# Nanobody substitutions at a hemerythrin surface

The nanobody covers a mostly helical face of its target, a hemerythrin from unclassified Candidatus Margulisiibacteriota, where exposed hydrophobic side chains lie among charged ones. All structures and outcomes here are computed predictions, with no experiment behind them.

Target, possibly one domain of the full protein: MDFIVWNDTYSLNVANINEQHKELFELINNFYRGVDKSINKKTLSKVLAEFLNYTKYHFSTEETFLHKHDYPYYEEHKLVHDKFIMEIVDFQKAFNNDDIQPTIELLKFIKNWLISHIFIMDKQYSTYFQENDMIPG

Starting nanobody: QVKLQESGGGLVQPGGSLRLSCASSVPIFDFLGMGWYRQAPGKQRELVAGIYFRDFLMYADSVKGRFTISRDDAKNTVFLQMNSLTTEDTAVYYCNAVTLEGDEPQEYWGQGTQVTVSS

Here is the predicted structure of the unmutated complex.
Amino acid sequence: MDFIVWNDTYSLNVANINEQHKELFELINNFYRGVDKSINKKTLSKVLAEFLNYTKYHFSTEETFLHKHDYPYYEEHKLVHDKFIMEIVDFQKAFNNDDIQPTIELLKFIKNWLISHIFIMDKQYSTYFQENDMIPG
Amino acid sequence: QVKLQESGGGLVQPGGSLRLSCASSVPIFDFLGMGWYRQAPGKQRELVAGIYFRDFLMYADSVKGRFTISRDDAKNTVFLQMNSLTTEDTAVYYCNAVTLEGDEPQEYWGQGTQVTVSS
Repeated sequence: MDFIVWNDTYSLNVANINEQHKELFELINNFYRGVDKSINKKTLSKVLAEFLNYTKYHFSTEETFLHKHDYPYYEEHKLVHDKFIMEIVDFQKAFNNDDIQPTIELLKFIKNWLISHIFIMDKQYSTYFQENDMIPG
Repeated sequence: QVKLQESGGGLVQPGGSLRLSCASSVPIFDFLGMGWYRQAPGKQRELVAGIYFRDFLMYADSVKGRFTISRDDAKNTVFLQMNSLTTEDTAVYYCNAVTLEGDEPQEYWGQGTQVTVSS
């Protein structure tokens, strides 16, 4: 059961970023299934950690690419990434301390954040690089 | 289904101000993003300003400090206050919105409003 489904409207002109976005979709779906099936806390904590670690890796990849090519909105893009990471880290700490449980509302937040980010902000840099002939060759 | 209507364009002298409005036919409080783009003759459409998920604001470098985007959810409207206008700001300005309908993002555009900065 897929909570978020990839389609070509998310595709950018950067193949390795597209593959990383697809991996994020799969990790979100794994997290959703863990919450939906009420799996044990230890396993769910591991699934959340895998999602967070891959998200950090993906953001670093994207930020390095944007910085290297002097993308005009690099700082704004990084700020959005940093804020998202802080929110998920804060949730992870509270969850690991038994202060909170993951909910479907958290998963909806993550899904909507990712869709908005890819479809709006990532497409902006993809368009910028295409227009400036900067797509990695 | 979603309709966007821009207003507030017109002719203005350099150094002047205009305020653009974009009214939505439906409530905007849960939109993924709304923004303003512009297209000058012979140029590609470009971002001017946007309000994105969690009210994150983004501006083109060429308009920072002169333009302000804002929203009024009660009026289902996004505004662009444009100050210190120059001839380089002459363009058709388009409102853009992105919604999430089911699991699918949907993008909507207004028909545009002309802004002409001329002495």

Numbering is sequential along each chain and follows no antibody scheme. Each trial modifies the parent sequence, meaning the best design so far, and is compared with it.

## Y52I + D103Y

The binder's Tyr52 (CDR2) packs on target Ile120 and hydrogen-bonds to Gln124, while its Asp103 (CDR3) forms a salt bridge with Lys111. With Y52I + D103Y, binding is expected to increase greatly, and the variant becomes the parent sequence.

Ile52 lies against target Ile120 and Met121. Tyr103 reaches the target's N-terminal loop, packing on Val5, hydrogen-bonding to the Asp2 backbone and using its own backbone to bond with Asn7 and Tyr10. The broader interface probably outweighs the lost polar contacts, though neither substitution can be credited alone.

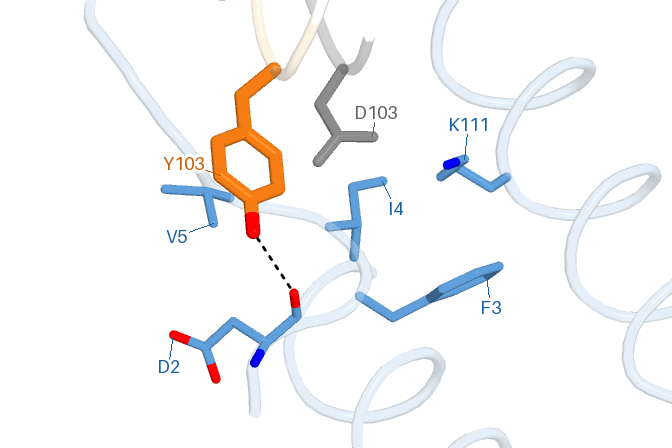
D103Y near target Asp2, Ile4, Val5 and Lys111, with the old side chain gray, the new one orange and target residues blue. These views use one predicted model apiece and draw its polar contacts as dashes; only those that persist from model to model count as bonds in the text.

## Y59N + L100R

Tyr59 (CDR2) only grazes target Glu76, and Leu100 (CDR3) rests on Ile115. Y59N + L100R is flagged as probably much looser than the parent sequence, which stays.

Asn59 remains peripheral. Arg100 hydrogen-bonds to target Asn112 but brings positive charge near Lys111, and the binder's Tyr103 loses most of its contacts. Repulsion and lost hydrophobic packing may unsettle CDR3.

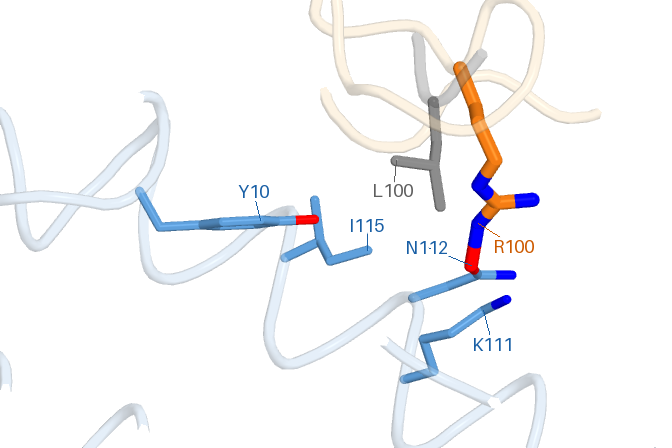
L100R beside target Lys111, Asn112 and Ile115.

## L100F + Y103L

Leu100 touches target Ile115, and Tyr103 holds the N-terminal loop. Modified through L100F + Y103L, the binder's predicted affinity falls sharply, so neither is kept.

Phe100 still meets target Ile115, but Leu103 finds no stable partner. Leucine lacks tyrosine's reach and hydroxyl, which may explain much of the loss.

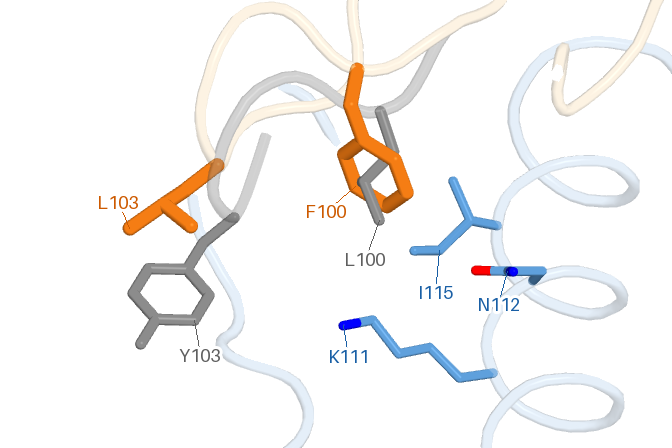
L100F + Y103L near target Lys111, Asn112 and Ile115, with the old binder laid onto the new pose.

## L100G + P105V

Leu100 covers target Ile115, while Pro105 (CDR3) sits against Tyr10 and Phe119. In the model, L100G + P105V looks like a much worse binder, and the parent sequence stands.

Gly100 has no side chain to pack, and Val105 retains only target Phe119. The binder's Tyr103 also loses its backbone bond to Asn7. Adding glycine and removing proline plausibly make the loop more flexible.

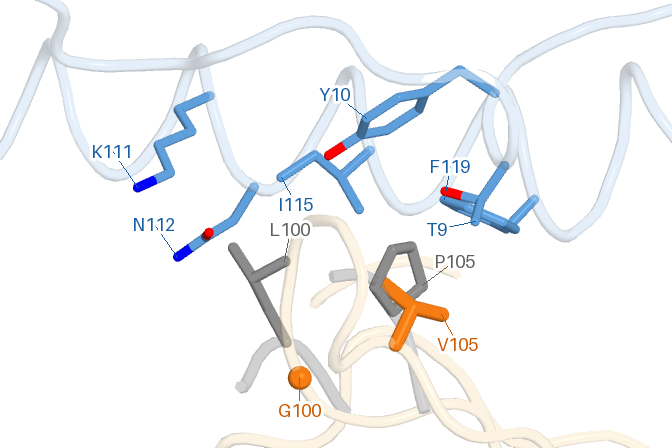
L100G + P105V with target Tyr10, Ile115 and Phe119.

## E104V + P105F

Glu104 (CDR3) brushes target Asn7 and Thr9, next to where Pro105 meets Tyr10 and Phe119. Once E104V + P105F is introduced, binding is expected to decrease greatly, and both are dropped.

The variant cannot be placed reliably, so no contacts explain the result. Phenylalanine may be unable to reproduce proline's compact shape and backbone restraint.

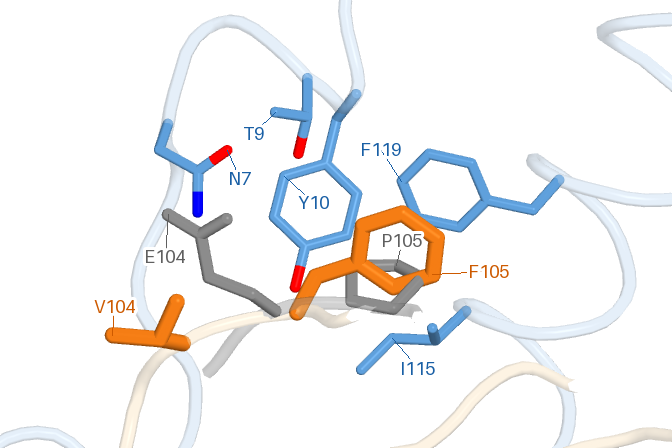
E104V + P105F near target Asn7, Thr9, Tyr10 and Phe119.

## I52A + P105N

Ile52 contacts target Ile120 and Met121, and Pro105 contacts Tyr10 and Phe119. I52A + P105N is predicted to be far looser than the parent sequence and is set aside.

Again no dependable pose emerges. A smaller side chain at one hydrophobic contact and a polar one at another could weaken both loops at once.

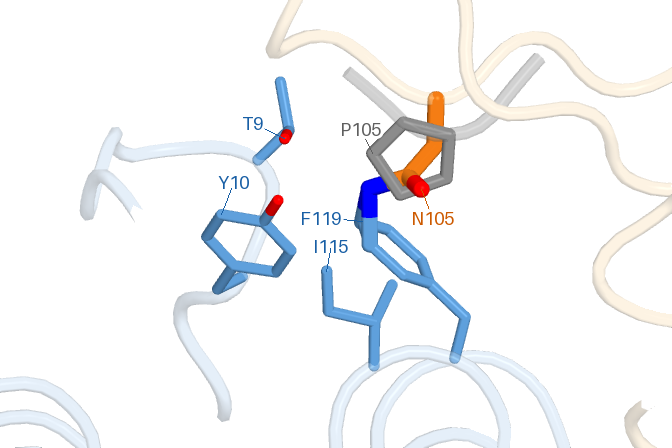
P105N among target Thr9, Tyr10, Ile115 and Phe119.

## F56H + M58R

In CDR2, Phe56 packs on target Val80 and Met121, and Met58 on Met121. Through F56H + M58R, modelled affinity rises, and the pair enters the parent sequence.

His56 packs on target Val80 and Glu76 and hydrogen-bonds to the latter, while Arg58 only skims Glu76 and Gln124 in this structure. In the binder's framework, Asp61 no longer sits near the like-charged Glu76, and Lys64 loses its salt bridge to it. Tyr103 also gains contact with target Ile4. Polar side chains probably suit this acidic spot better than purely hydrophobic ones.

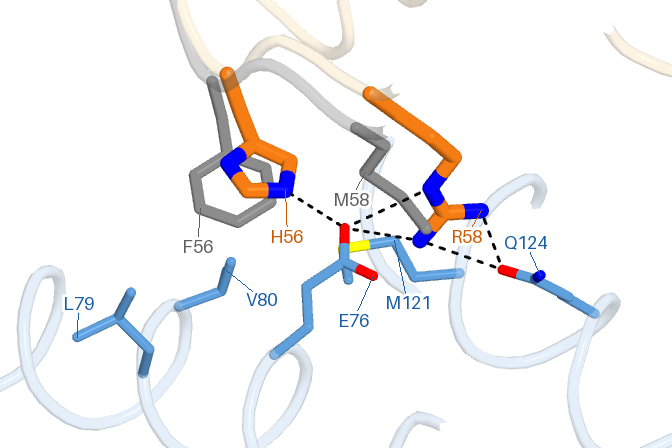
F56H + M58R with target Glu76, Val80, Met121 and Gln124.

## F53Y + R54P

Phe53 (CDR2) lies against target Phe109, Asn112, Trp113 and Ser116, while Arg54 hardly reaches Phe109. F53Y + R54P looks like a better binder in the prediction and becomes the parent sequence.

Tyr53 keeps those contacts except Ser116, Pro54 packs on target Phe109, and the binder's Glu104 settles against Asn7. Proline may add nonpolar surface and stiffen the turn, although its effect cannot be separated from tyrosine's.

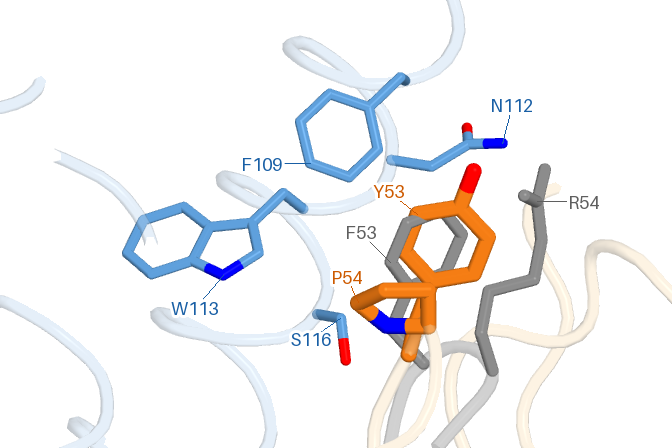
F53Y + R54P beside target Phe109, Asn112, Trp113 and Ser116.

## L32F + Y103F

Leu32 (CDR1) packs on target Asn112, Ile115 and Ser116, with a backbone hydrogen bond to Ser116. Tyr103 engages Asp2, Ile4, Val5, Asn7 and Tyr10. With L32F + Y103F, binding is expected to decrease steeply, leaving the parent sequence unchanged.

Phe32 keeps the packing but loses the backbone bond. Phe103, lacking a hydroxyl, loses the bond to target Asp2, and its Ile4 contact goes too. The two missing hydrogen bonds may both contribute.

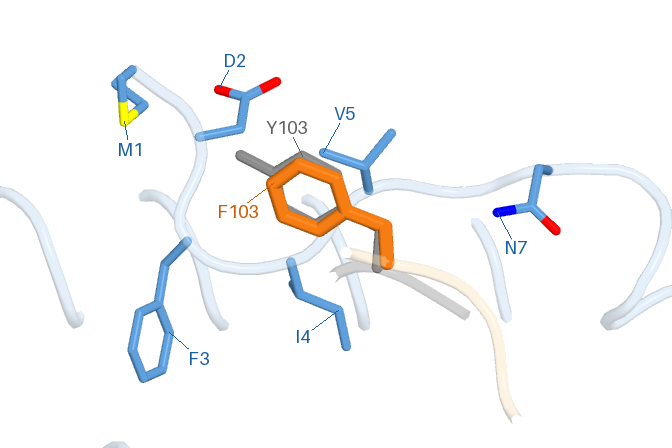
Y103F alongside target residues Met1 to Val5 and Asn7.

## D30S + Y53R

Asp30 (CDR1) has only a glancing contact with target Asn112, whereas Tyr53 packs on Phe109, Asn112 and Trp113. D30S + Y53R is flagged as probably far looser, and is not carried forward.

Without a trustworthy pose, the cause is uncertain. A flexible, charged arginine may be a poor replacement for a ring on this aromatic patch.

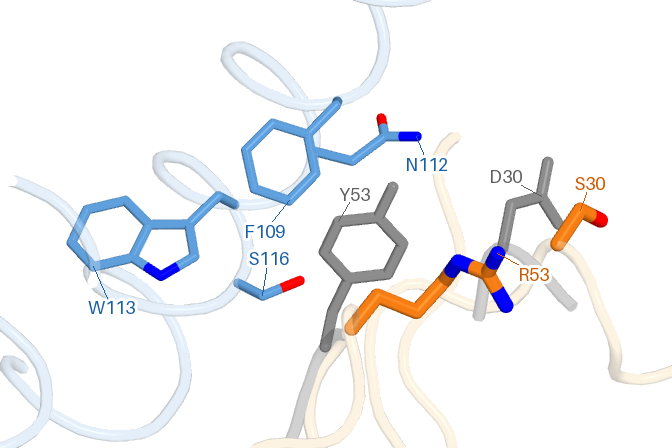
D30S + Y53R with target Phe109, Asn112, Trp113 and Ser116.

## L32I + P54K

Leu32 sits on target Asn112, Ile115 and Ser116, and Pro54 on Phe109. Through L32I + P54K, predicted affinity falls a long way, so the parent sequence remains.

Ile32, which branches closer to the backbone, loses target Ile115, and Lys54 makes no lasting contact. The binder's Tyr53 trades Phe109 and Asn112 for Val80, Ser116 and His117, suggesting that CDR2 shifts off the aromatic patch.

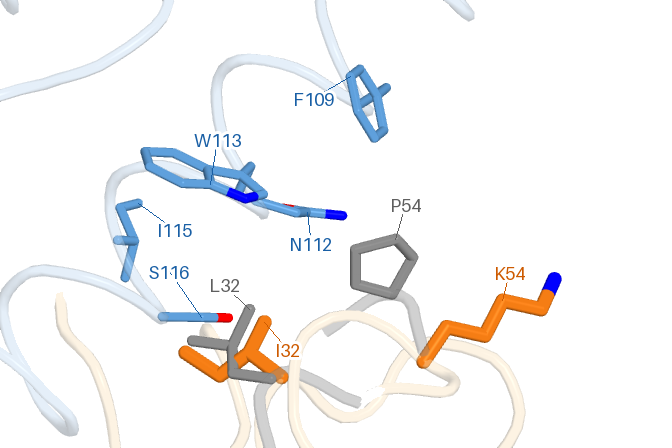
L32I + P54K near target Phe109, Asn112, Ile115 and Ser116.

## Y53W + Y103F

Tyr53 covers target Phe109, Asn112 and Trp113, while Tyr103 packs on the N-terminal loop and bonds to the Asp2 backbone. Y53W + Y103F looks like a worse binder in the model and is discarded.

Trp53 adds no partners, and Phe103 retains its contacts except the Asp2 bond. The binder's Leu32 also loses its bond to target Ser116, and Leu100 its packing on Lys111. Both Phe103 variants share these losses, so the hydroxyl's role is plausible but not isolated.

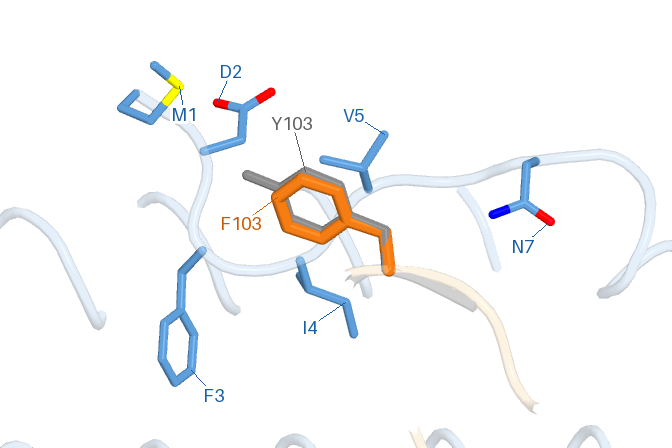
Y103F with target Asp2, Ile4, Val5 and Asn7.

## H56W + R58Y

His56 packs on target Glu76 and Val80 and hydrogen-bonds to Glu76. In the current parent sequence, Arg58 forms a salt bridge with Glu76 and a hydrogen bond with Gln124. With H56W + R58Y, binding is expected to decrease greatly, and neither is retained.

Trp56 packs on target Val80 and Lys83, while Tyr58 merely brushes Tyr73 and Gln124. Glu76 loses both polar partners and again lies near the binder's Asp61, a change that extra aromatic surface seems unable to offset.

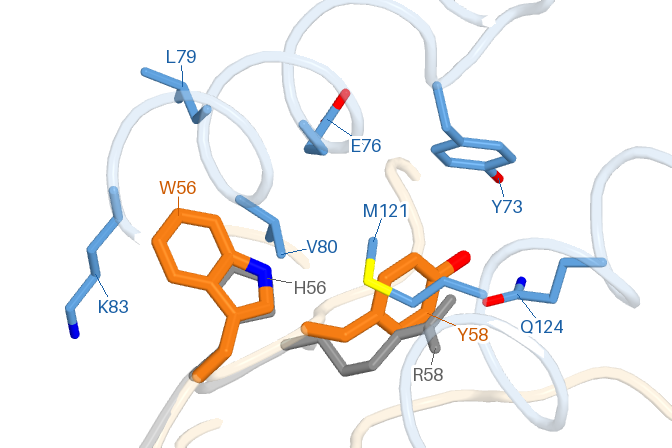
H56W + R58Y around target Glu76, Val80, Lys83 and Gln124.

## G33S + I52F

Gly33 (CDR1) scarcely meets target Ile120, while Ile52 packs on Ile120 and Met121. G33S + I52F is predicted to be looser than the parent sequence, which is kept.

Both new residues have the same partners as the old ones, so the contacts do not explain the decline. Two larger side chains might crowd target Ile120.

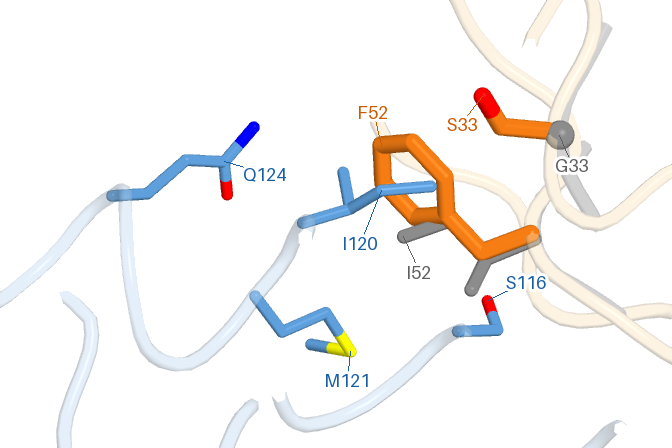
G33S + I52F near target Ser116, Ile120, Met121 and Gln124.

## L32D + P105S

Leu32 contacts target Asn112, Ile115 and Ser116, and Pro105 rests on Tyr10 and Phe119. Modified through L32D + P105S, the binder's computed affinity drops sharply, and the variant is rejected.

No reliable pose results. Putting a charge beside target Ile115 and a small polar residue against two aromatic rings probably sacrifices hydrophobic packing at both sites.

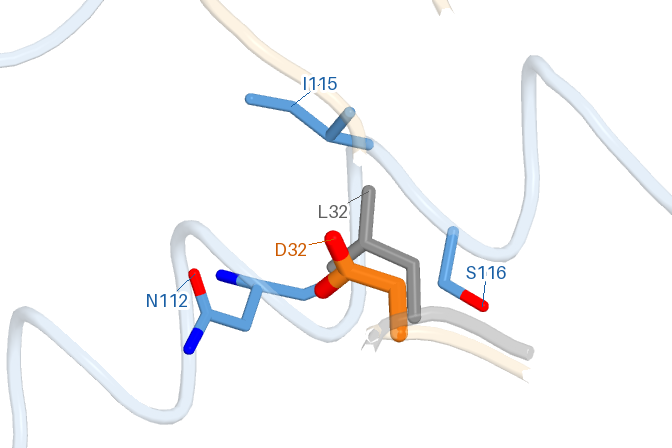
L32D near target Asn112, Ile115 and Ser116, with the variant laid onto the earlier design's pose.

## L32H + P105Y

Leu32 again starts against the target helix at Asn112, Ile115 and Ser116, and Pro105 against Tyr10 and Phe119. L32H + P105Y looks like a far worse binder in the prediction, so the parent sequence holds.

This variant also lacks a dependable placement. Larger rings fare no better than the small polar residues, suggesting that shape matters at one or both positions.

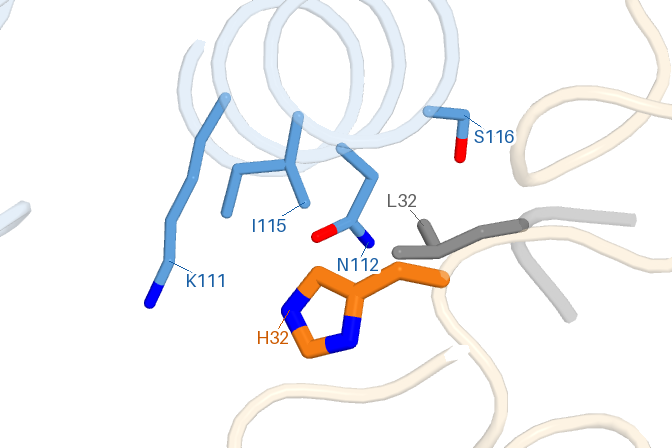
L32H beside target Lys111, Asn112, Ile115 and Ser116.

## D55T + L100V

Asp55 (CDR2) forms a salt bridge with target Lys83, and Leu100 packs on Lys111 and Ile115. With D55T + L100V, binding is expected to decrease, and neither is adopted.

Neutral Thr55 only grazes target Lys83, and the shorter Val100 keeps Ile115 but loses Lys111. Either loss could account for the decline.

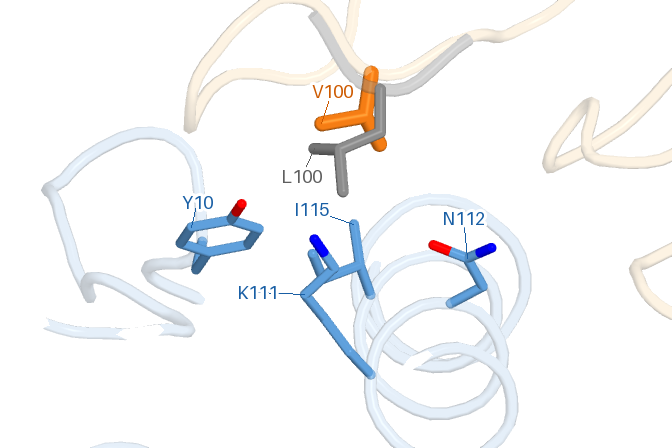
L100V with target Tyr10, Lys111, Asn112 and Ile115.

## Y52I + F53Y + R54P + F56H + M58R + D103Y

The best design carries these six substitutions. It has a confidently modelled interface and is predicted to bind far better than the starting nanobody.

Final sequence: QVKLQESGGGLVQPGGSLRLSCASSVPIFDFLGMGWYRQAPGKQRELVAGIIYPDHLRYADSVKGRFTISRDDAKNTVFLQMNSLTTEDTAVYYCNAVTLEGYEPQEYWGQGTQVTVSS

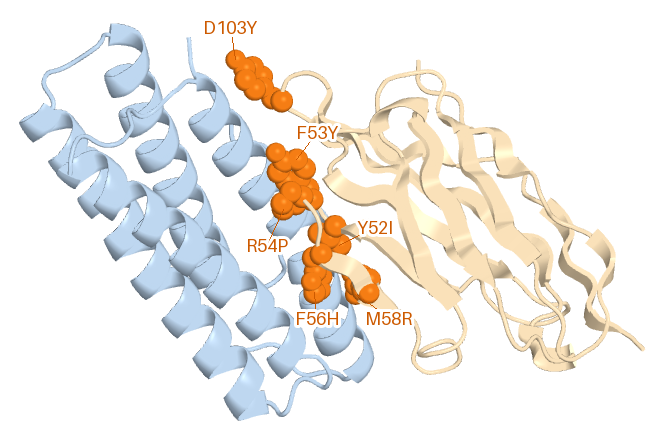
The whole final complex, with the target pale blue, the binder pale orange and side chains that differ from the start shown as orange spheres.

## What the predictions favor

Because substitutions come in pairs, single-position preferences are inferences. On the target's hydrophobic surface, the predictions favor well-fitted nonpolar side chains: binder Leu32 and Leu100 around Ile115, Ile52 on Ile120 and Met121, and Pro105 against Tyr10 and Phe119. The unvaried Val98 also covers target Phe119 and Ile120. The target's Phe109 and Trp113 patch suits an aromatic residue at binder position 53, preferably tyrosine, followed by proline.

Elsewhere, the models favor matched polar groups. The binder's Asp55 pairs with target Lys83, His56 and Arg58 with Glu76, and Tyr103 offers both a ring and a hydroxyl to the N-terminal loop.

They argue against positive charge near target Lys111, bulky aromatics in place of Glu76's polar partners, and loss of the binder's Tyr103 hydroxyl. Every variant that replaces binder Leu32, Leu100 or Pro105 is predicted to bind less well, so those residues are best preserved.